# Changes to a minibinder against a DUF1284 protein

The target is a DUF1284 domain-containing protein from Hyphomicrobiales.

Target sequence: MTIRLRPHHLLCMLTYVGKGYSAAFVDNYDRIAARLSAGEDMLIVEGPDDICGPVADTDGSHCRTESVSTRDAQAAADAGALLGQTIRPGLALSLTGTQIEALRSAFRTGHIRPACAGCEWSALCTQIADGGYRDVRINVQASGSLSGAGTEKIHPRPADAAT

Starting binder: QEFDFDLMDRVNENLDGDYALGKARMRIVQAILKRRALRSKRRKSKADRREIRALSREIRRLIRKFRRMARKRVKSKRNAREAVRLIREMA

The predicted pose of the binder on its target:
């Protein structure tokens, strides 16, 4: 199963803290956030994506506007440069915990935020980033550090040390 | 704080999830979270305290605007009995 994501939501998701337009929007986004945090692949799409689902009728009109398409193109370019790959509709993408950390670091400094210039919620996202991303709902772990790394054996070790 | 968001959500749901109401809700969310961040500072300057008061006034203004928008939506919608009660409760 693959999450469909438009490019500028690669930036918006970094600061998602469980608040949104409605309870239905939040319920949907929380499910997507859990899937992304588990490392599920995403498909980069043009136009409305899975996050927009609960508001798609109104966003449907806006999803074809030049301003929204321009934000998607800008976000794809900026995120792509940071991640070292071309991001465009049709790309299957998965993000590691290290890549999410890199995106959040660049987001906090403003380096990848030109696409946010027209966003009504830009100040909220800045505040969340400045606060160290407290309460964000997307957290990708690099590995199952409490258990799985079976490096030694009977020895005191790495499950506890891996994190 | 949590019950305030729940009440706004219930109004919006009773009005078919109107996108304009959702945006109005998000403006309230933004102001509340900004005020919460300022209130949580260990040491607050005089400017911080002034901003907290200004945000409190802005939050009340935004809630009044949300209520006006919701009332306009009720006038154009026939299944809004619960929304009328909820809008009154937001006062």
């Amino acid at each position: 199963m693959t999450i469909r994501l438009r490019p500028h939501h690669l930036l918006c998701m970094l600061t998602y803290v469980g608040k949104g337009y409605s309870a239905a929007f939040v319920d949907n986004y929380d499910r997507i956030a859990a899937r992304l945090s588990a490392g599920e692949d995403m498909l980069i799409v043009e136009g409305p994506d899975d996050i927009c689902g609960p508001v798609a009728d109104t966003d449907g009109s806006h999803c074809r506007t030049e301003s929204v398409s321009t934000r998607d193109a800008q976000a794809a370019a900026d995120a792509g440069a940071l991640l070292g790959q071309t991001i465009r509709p049709g790309l299957a993408l998965s993000l590691t915990g290290t890549q999410i950390e890199a995106l959040r670091s660049a987001f906090r400094t403003g380096h990848i935020r030109p696409a946010c210039a027209g966003c009504e919620w830009s100040a909220l996202c800045t505040q969340i980033a400045d606060g160290g991303y407290r309460d964000v709902r997307i957290n990708v772990q690099a590995s199952g550090s409490l258990s799985g790394a079976g490096t030694e054996k009977i020895h005191p070790r790495p499950a506890d040390a891996a994190t | 704080q949590e019950f305030d968001f729940d009440l706004m959500d219930r109004v919006n749901e009773n009005l078919d999830g109107d996108y304009a109401l959702g945006k109005a809700r998000m403006r309230i969310v933004q102001a509340i979270l900004k005020r919460r961040a300022l209130r949580s500072k260990r040491r607050k300057s005089k400017a911080d305290r002034r901003e907290i008061r200004a945000l409190s006034r802005e939050i009340r203004r935004l809630i009044r605007k949300f209520r006006r928008m919701a009332r306009k939506r009720v006038k154009s919608k026939r299944n809004a009995r619960e929304a009328v009660r909820l809008i009154r409760e937001m006062a």

All structures and all shifts in binding described here are computed predictions, not measurements.

## Q30F

Gln30, in binder helix 2, rests against target Leu124 and hydrogen-bonds to its backbone. Changing it to phenylalanine is predicted to weaken binding, so the starting design remains the current lead. The mutant cannot be placed reliably on the target, perhaps because the ring cannot replace the amide's hydrogen bond.

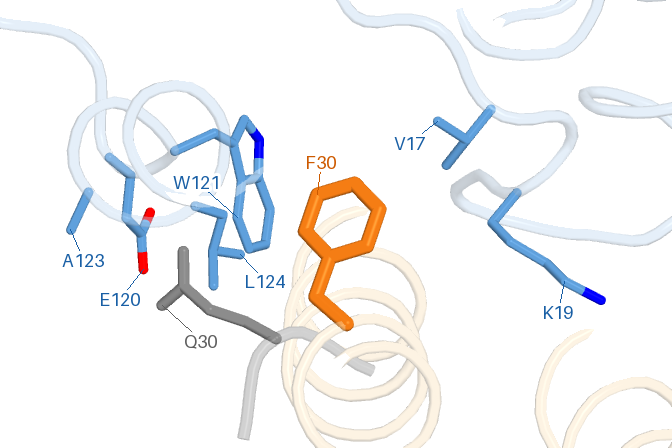
Q30F, with the old side chain gray, the new one orange and target residues, including Trp121, Ala123 and Leu124, blue. Only one of the repeated predictions is pictured each time, with dashes for its possible hydrogen bonds; the description keeps to bonds found in a majority of the models.

## Y19S

Serine replaces Tyr19 of binder helix 2, which lies against target Tyr21 and Val55. Predicted affinity falls sharply, and the change is dropped. No dependable binding mode emerges. Serine is probably too small to cover these two loop residues.

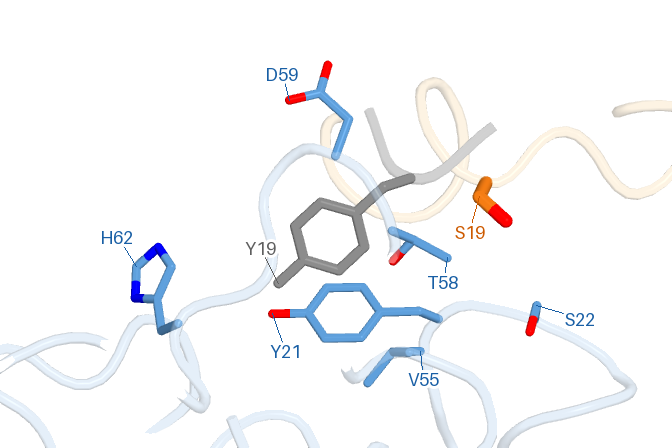
Y19S near target Tyr21, Val55 and His62.

## Y19R

Arginine now takes the place of binder Tyr19 beside target Tyr21 and Val55. The change is predicted to be severely damaging, and the current lead stands. Placement is again uncertain. Length alone seems insufficient, which suggests that this patch prefers an aromatic ring to a flexible, charged chain.

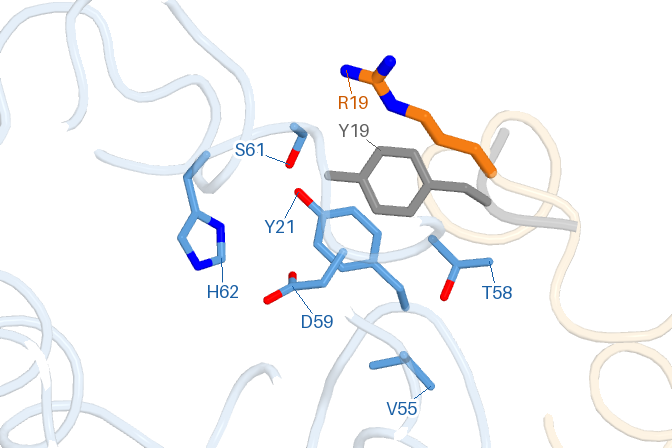
Y19R near target Tyr21, Val55 and Asp59.

## Q30L

Leucine replaces binder Gln30, the hydrogen-bond partner of the target's Leu124 backbone. This is predicted to destabilize the complex greatly and is not kept. The new contacts cannot be assigned. Leucine is close to glutamine in size but nonpolar, which points to the missing amide as the problem.

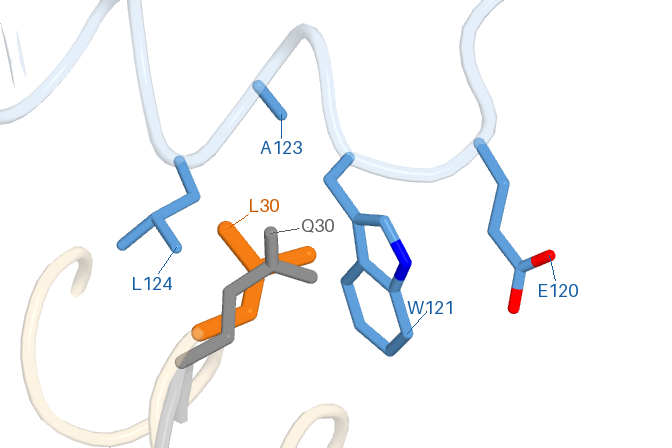
Q30L beside target Glu120, Trp121, Ala123 and Leu124.

## E13D

Glu13, in binder helix 1, contacts target Ala23 and is shortened to aspartate. The change is predicted to be tolerated, with no gain to carry forward. Asp13 only grazes target Ser22, Ala23 and Ala24, and binder Asp9 also loses its contact with Ala23. These contacts apparently contribute little.

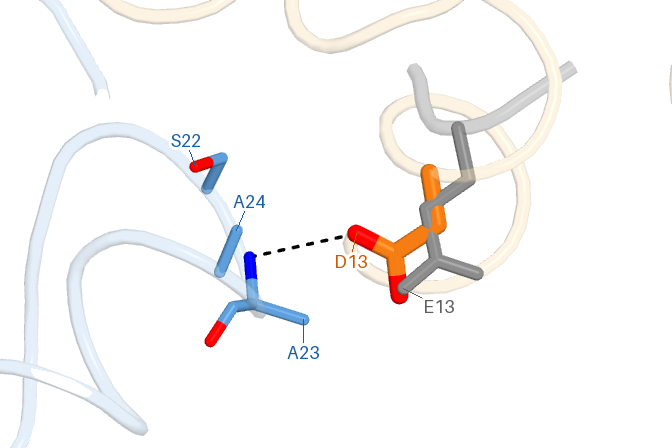
E13D beside target Ser22, Ala23 and Ala24.

## G22K

Gly22, in binder helix 2, lightly brushes target Tyr21 and becomes lysine. Predicted affinity decreases steeply, leaving the current lead in place. The model finds no trustworthy arrangement of the pair. Having no side chain here may be what lets the helix approach the target closely.

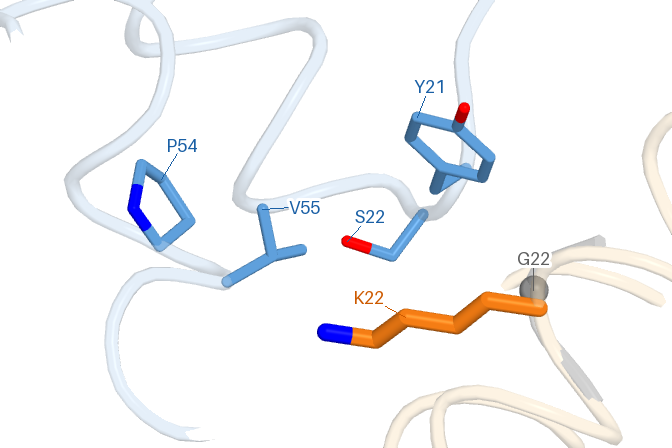
G22K laid onto the earlier design's pose, near target Tyr21, Pro54 and Val55.

## L33E

Glutamate replaces Leu33 of binder helix 2, which touches target Leu124 and hydrogen-bonds through its own backbone to target Gln127. Predicted affinity is essentially unchanged, and leucine stays. Glu33 still meets Leu124, plausibly through its methylene groups, although the hydrogen bond disappears and binder Phe5 leaves target Lys19.

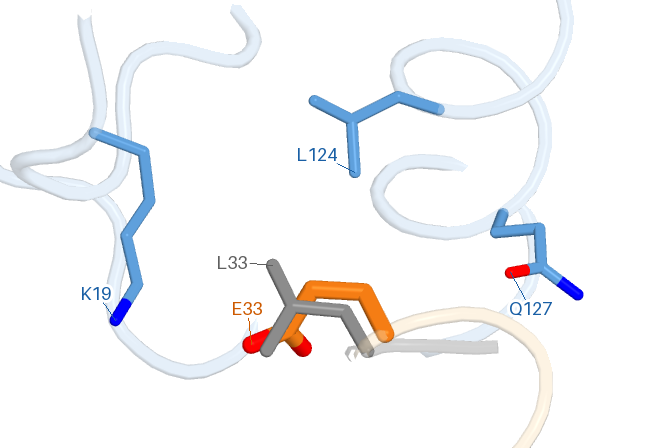
L33E with target Lys19, Leu124 and Gln127.

## A37F

Ala37, farther along binder helix 2, only just reaches target Gln127. Changing it to phenylalanine is predicted to be neutral, so the current lead holds. The ring makes fuller contact with Gln127, but covering this polar side chain probably offers little hydrophobic benefit.

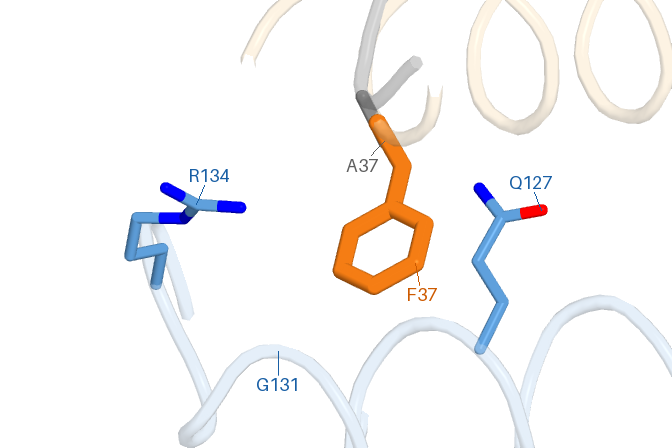
A37F near target Gln127, Gly131 and Arg134.

## Y19S + R25Y

Two residues of binder helix 2 change: Tyr19, which contacts target Tyr21 and Val55, and Arg25, which hydrogen-bonds to the backbone of target Gly20. The pair is predicted to weaken binding greatly and is discarded. The mutant has no well-defined position on the target. Y19S alone is already very damaging in the predictions, so R25Y evidently fails to rescue it, and its own effect is unknown.

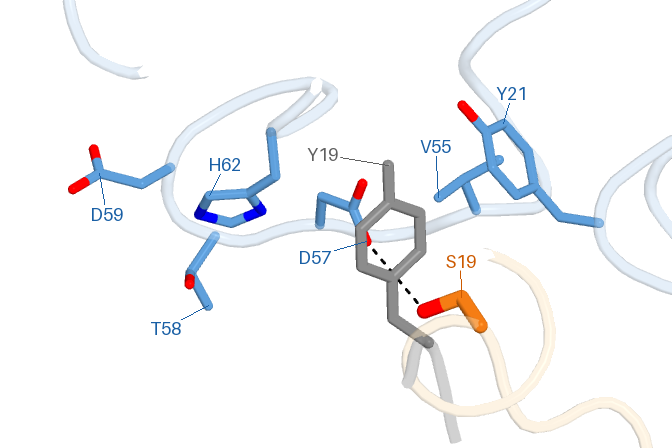
Y19S in the double mutant, near target Tyr21, Val55 and Thr58.

## F5H

Phe5, in binder helix 1, leans on target Lys19 and is exchanged for histidine. Predicted affinity rises sharply, and this mutant becomes the current lead.

His5 keeps the Lys19 contact, reaches target Leu124 and hydrogen-bonds to target Gln127. The binder shifts: its Met8 meets Lys19, its Asp9 forms a salt bridge with that lysine, and its Lys23 settles against target Glu120. Binder Asp9, Lys23 and Met26 give up contacts with target Ala23, Trp121 and Gly20, respectively. Histidine preserves a flat ring while adding polar nitrogens, and the gain likely reflects both this chemistry and the new seating around Lys19.

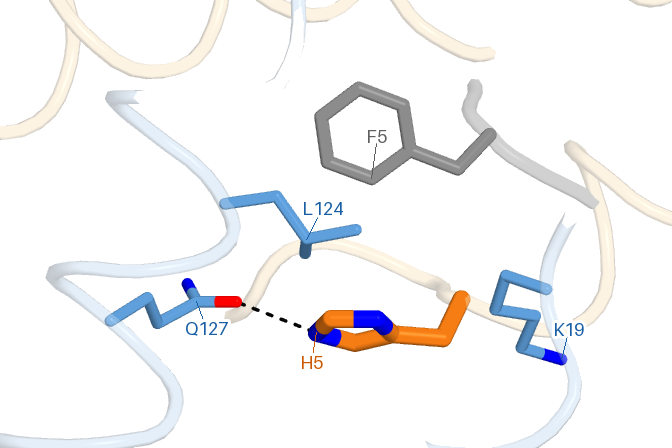
F5H, with the old binder laid onto the new pose, beside target Lys19, Leu124 and Gln127.

## M8N

Asparagine replaces Met8 of binder helix 1, which now lies along target Lys19. The change is predicted to destabilize the complex, so methionine stays. Asn8 hardly reaches Lys19, and binder His5 and Lys23 lose packing against target Leu124 and Glu120, respectively. New contacts from binder Phe3 to target Leu124 and Gln127 do not compensate. Methionine's longer, nonpolar chain probably suits the lysine's hydrocarbon stem better.

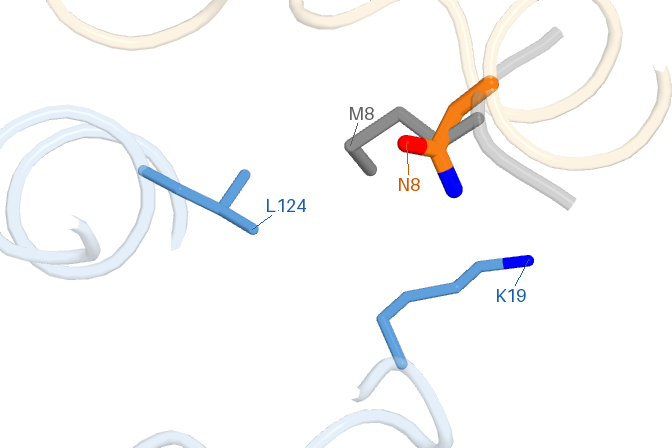
M8N with target Lys19 and Leu124.

## N12L

Asn12, in binder helix 1, hydrogen-bonds to the backbone of target Gly20. Changing it to leucine is predicted to strengthen binding, and N12L joins F5H in the current lead. Leu12 nestles against target Tyr21 and Ser22, while binder His5 loses contact with target Leu124. Nonpolar packing on this loop seems to be worth more than the lost hydrogen bond.

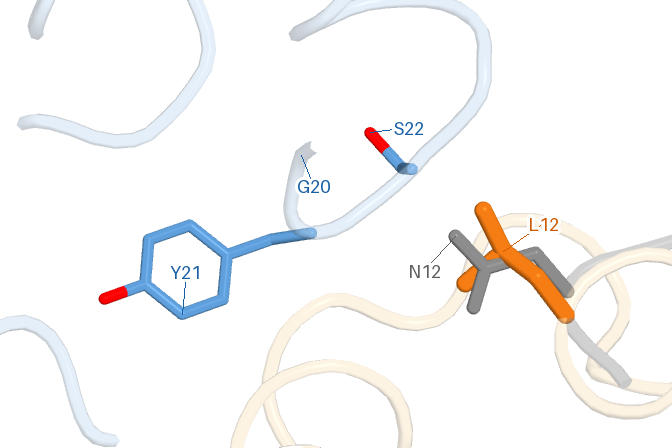
N12L beside target Gly20, Tyr21 and Ser22.

## H5D + Q30Y

Binder His5 becomes aspartate and binder Gln30 becomes tyrosine. In the current lead, His5 hydrogen-bonds to target Gln127, while Gln30 touches target Glu120 and Ala123 and bonds to the target backbone at Cys119, Ser122 and Ala123. Predicted affinity falls steeply, and neither change is kept. The modelled complex is too uncertain to read. Losing the amide at position 30 is a plausible cause, as is losing the ring at position 5, but the two cannot be separated.

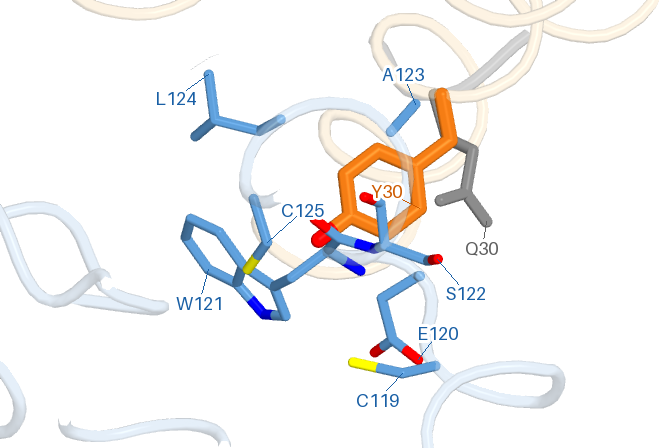
Q30Y laid onto the earlier design's pose, near target Cys119, Glu120, Ser122 and Ala123.

## H5Q

Glutamine replaces binder His5, the hydrogen-bond partner of target Gln127. This is predicted to be highly damaging, and histidine is retained. Gln5 merely skims target Lys19, and the binder shifts. Its Met8 and Asp9 lose packing against Lys19, its Leu12 leaves target Ser22, and its Arg25 comes close to the like-charged Lys19. Binder Glu13 and Lys23 do regain target Ala23 and Trp121, respectively. Polarity without a ring appears insufficient to hold the favored seating.

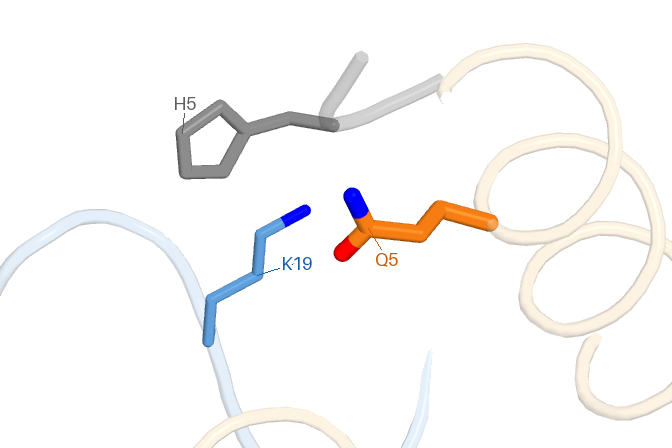
H5Q, with the old binder laid onto the new pose, beside target Lys19.

## D18S + Q30N

Asp18, in a binder loop at the fringe of target Tyr21, becomes serine. Binder Gln30, bonded to the target backbone at Cys119, Ser122 and Ala123, becomes asparagine. Predicted affinity increases, and both changes enter the current lead.

Ser18 remains in marginal contact with Tyr21. Asn30 sits against target Glu120 and keeps the hydrogen bond to the Ala123 backbone. The shorter amide may fit more comfortably, or removing the loop's charge may help. The contacts do not explain the gain, and neither change is tested alone.

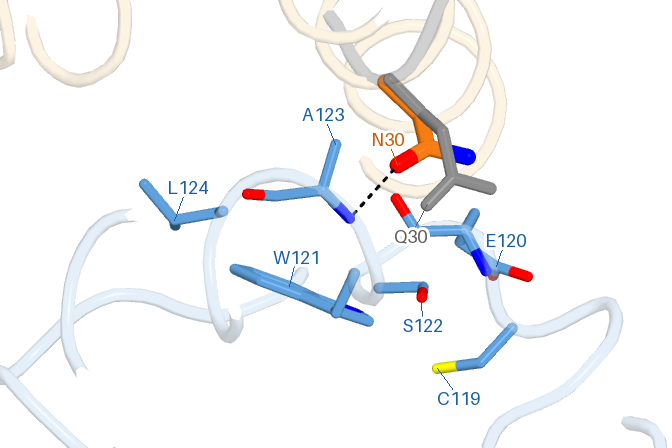
Q30N in the double mutant, near target Glu120, Ser122 and Ala123.

## F5H + N12L + D18S + Q30N

The best design overall carries these four changes. It is predicted to bind far more strongly than the starting design, and its interface is modelled with confidence.

Final binder: QEFDHDLMDRVLENLDGSYALGKARMRIVNAILKRRALRSKRRKSKADRREIRALSREIRRLIRKFRRMARKRVKSKRNAREAVRLIREMA

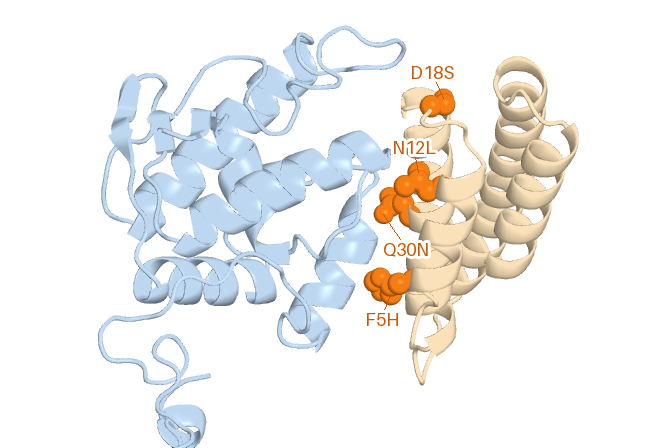
The final complex, with the target pale blue, the binder pale orange and side chains that differ from the start as orange spheres.

## What the predictions favor

On binder helix 1, the predictions favor surrounding target Lys19 with histidine at position 5, a long nonpolar side chain at 8 and a salt-bridging aspartate at 9. Leucine at 12 covers target Tyr21 and Ser22. The bond from binder His5 to target Gln127 is absent from the final model, so it may not be histidine's main contribution.

On binder helix 2, they favor tyrosine at 19 against target Tyr21 and Val55, glycine at 22, and an amide at 30 that can bond to the target backbone. Binder Lys23 pairs with target Glu120, binder Arg25 bonds to target Gly20, and binder Met26 contacts target Glu120 and Trp121, though none of the three is changed on its own. Binder positions 13, 33 and 37 tolerate the one change tried at each.

The binder changes to avoid, by these predictions, are serine or arginine at 19, lysine at 22, hydrophobic or aromatic residues at 30, glutamine at 5 and a short polar side chain at 8.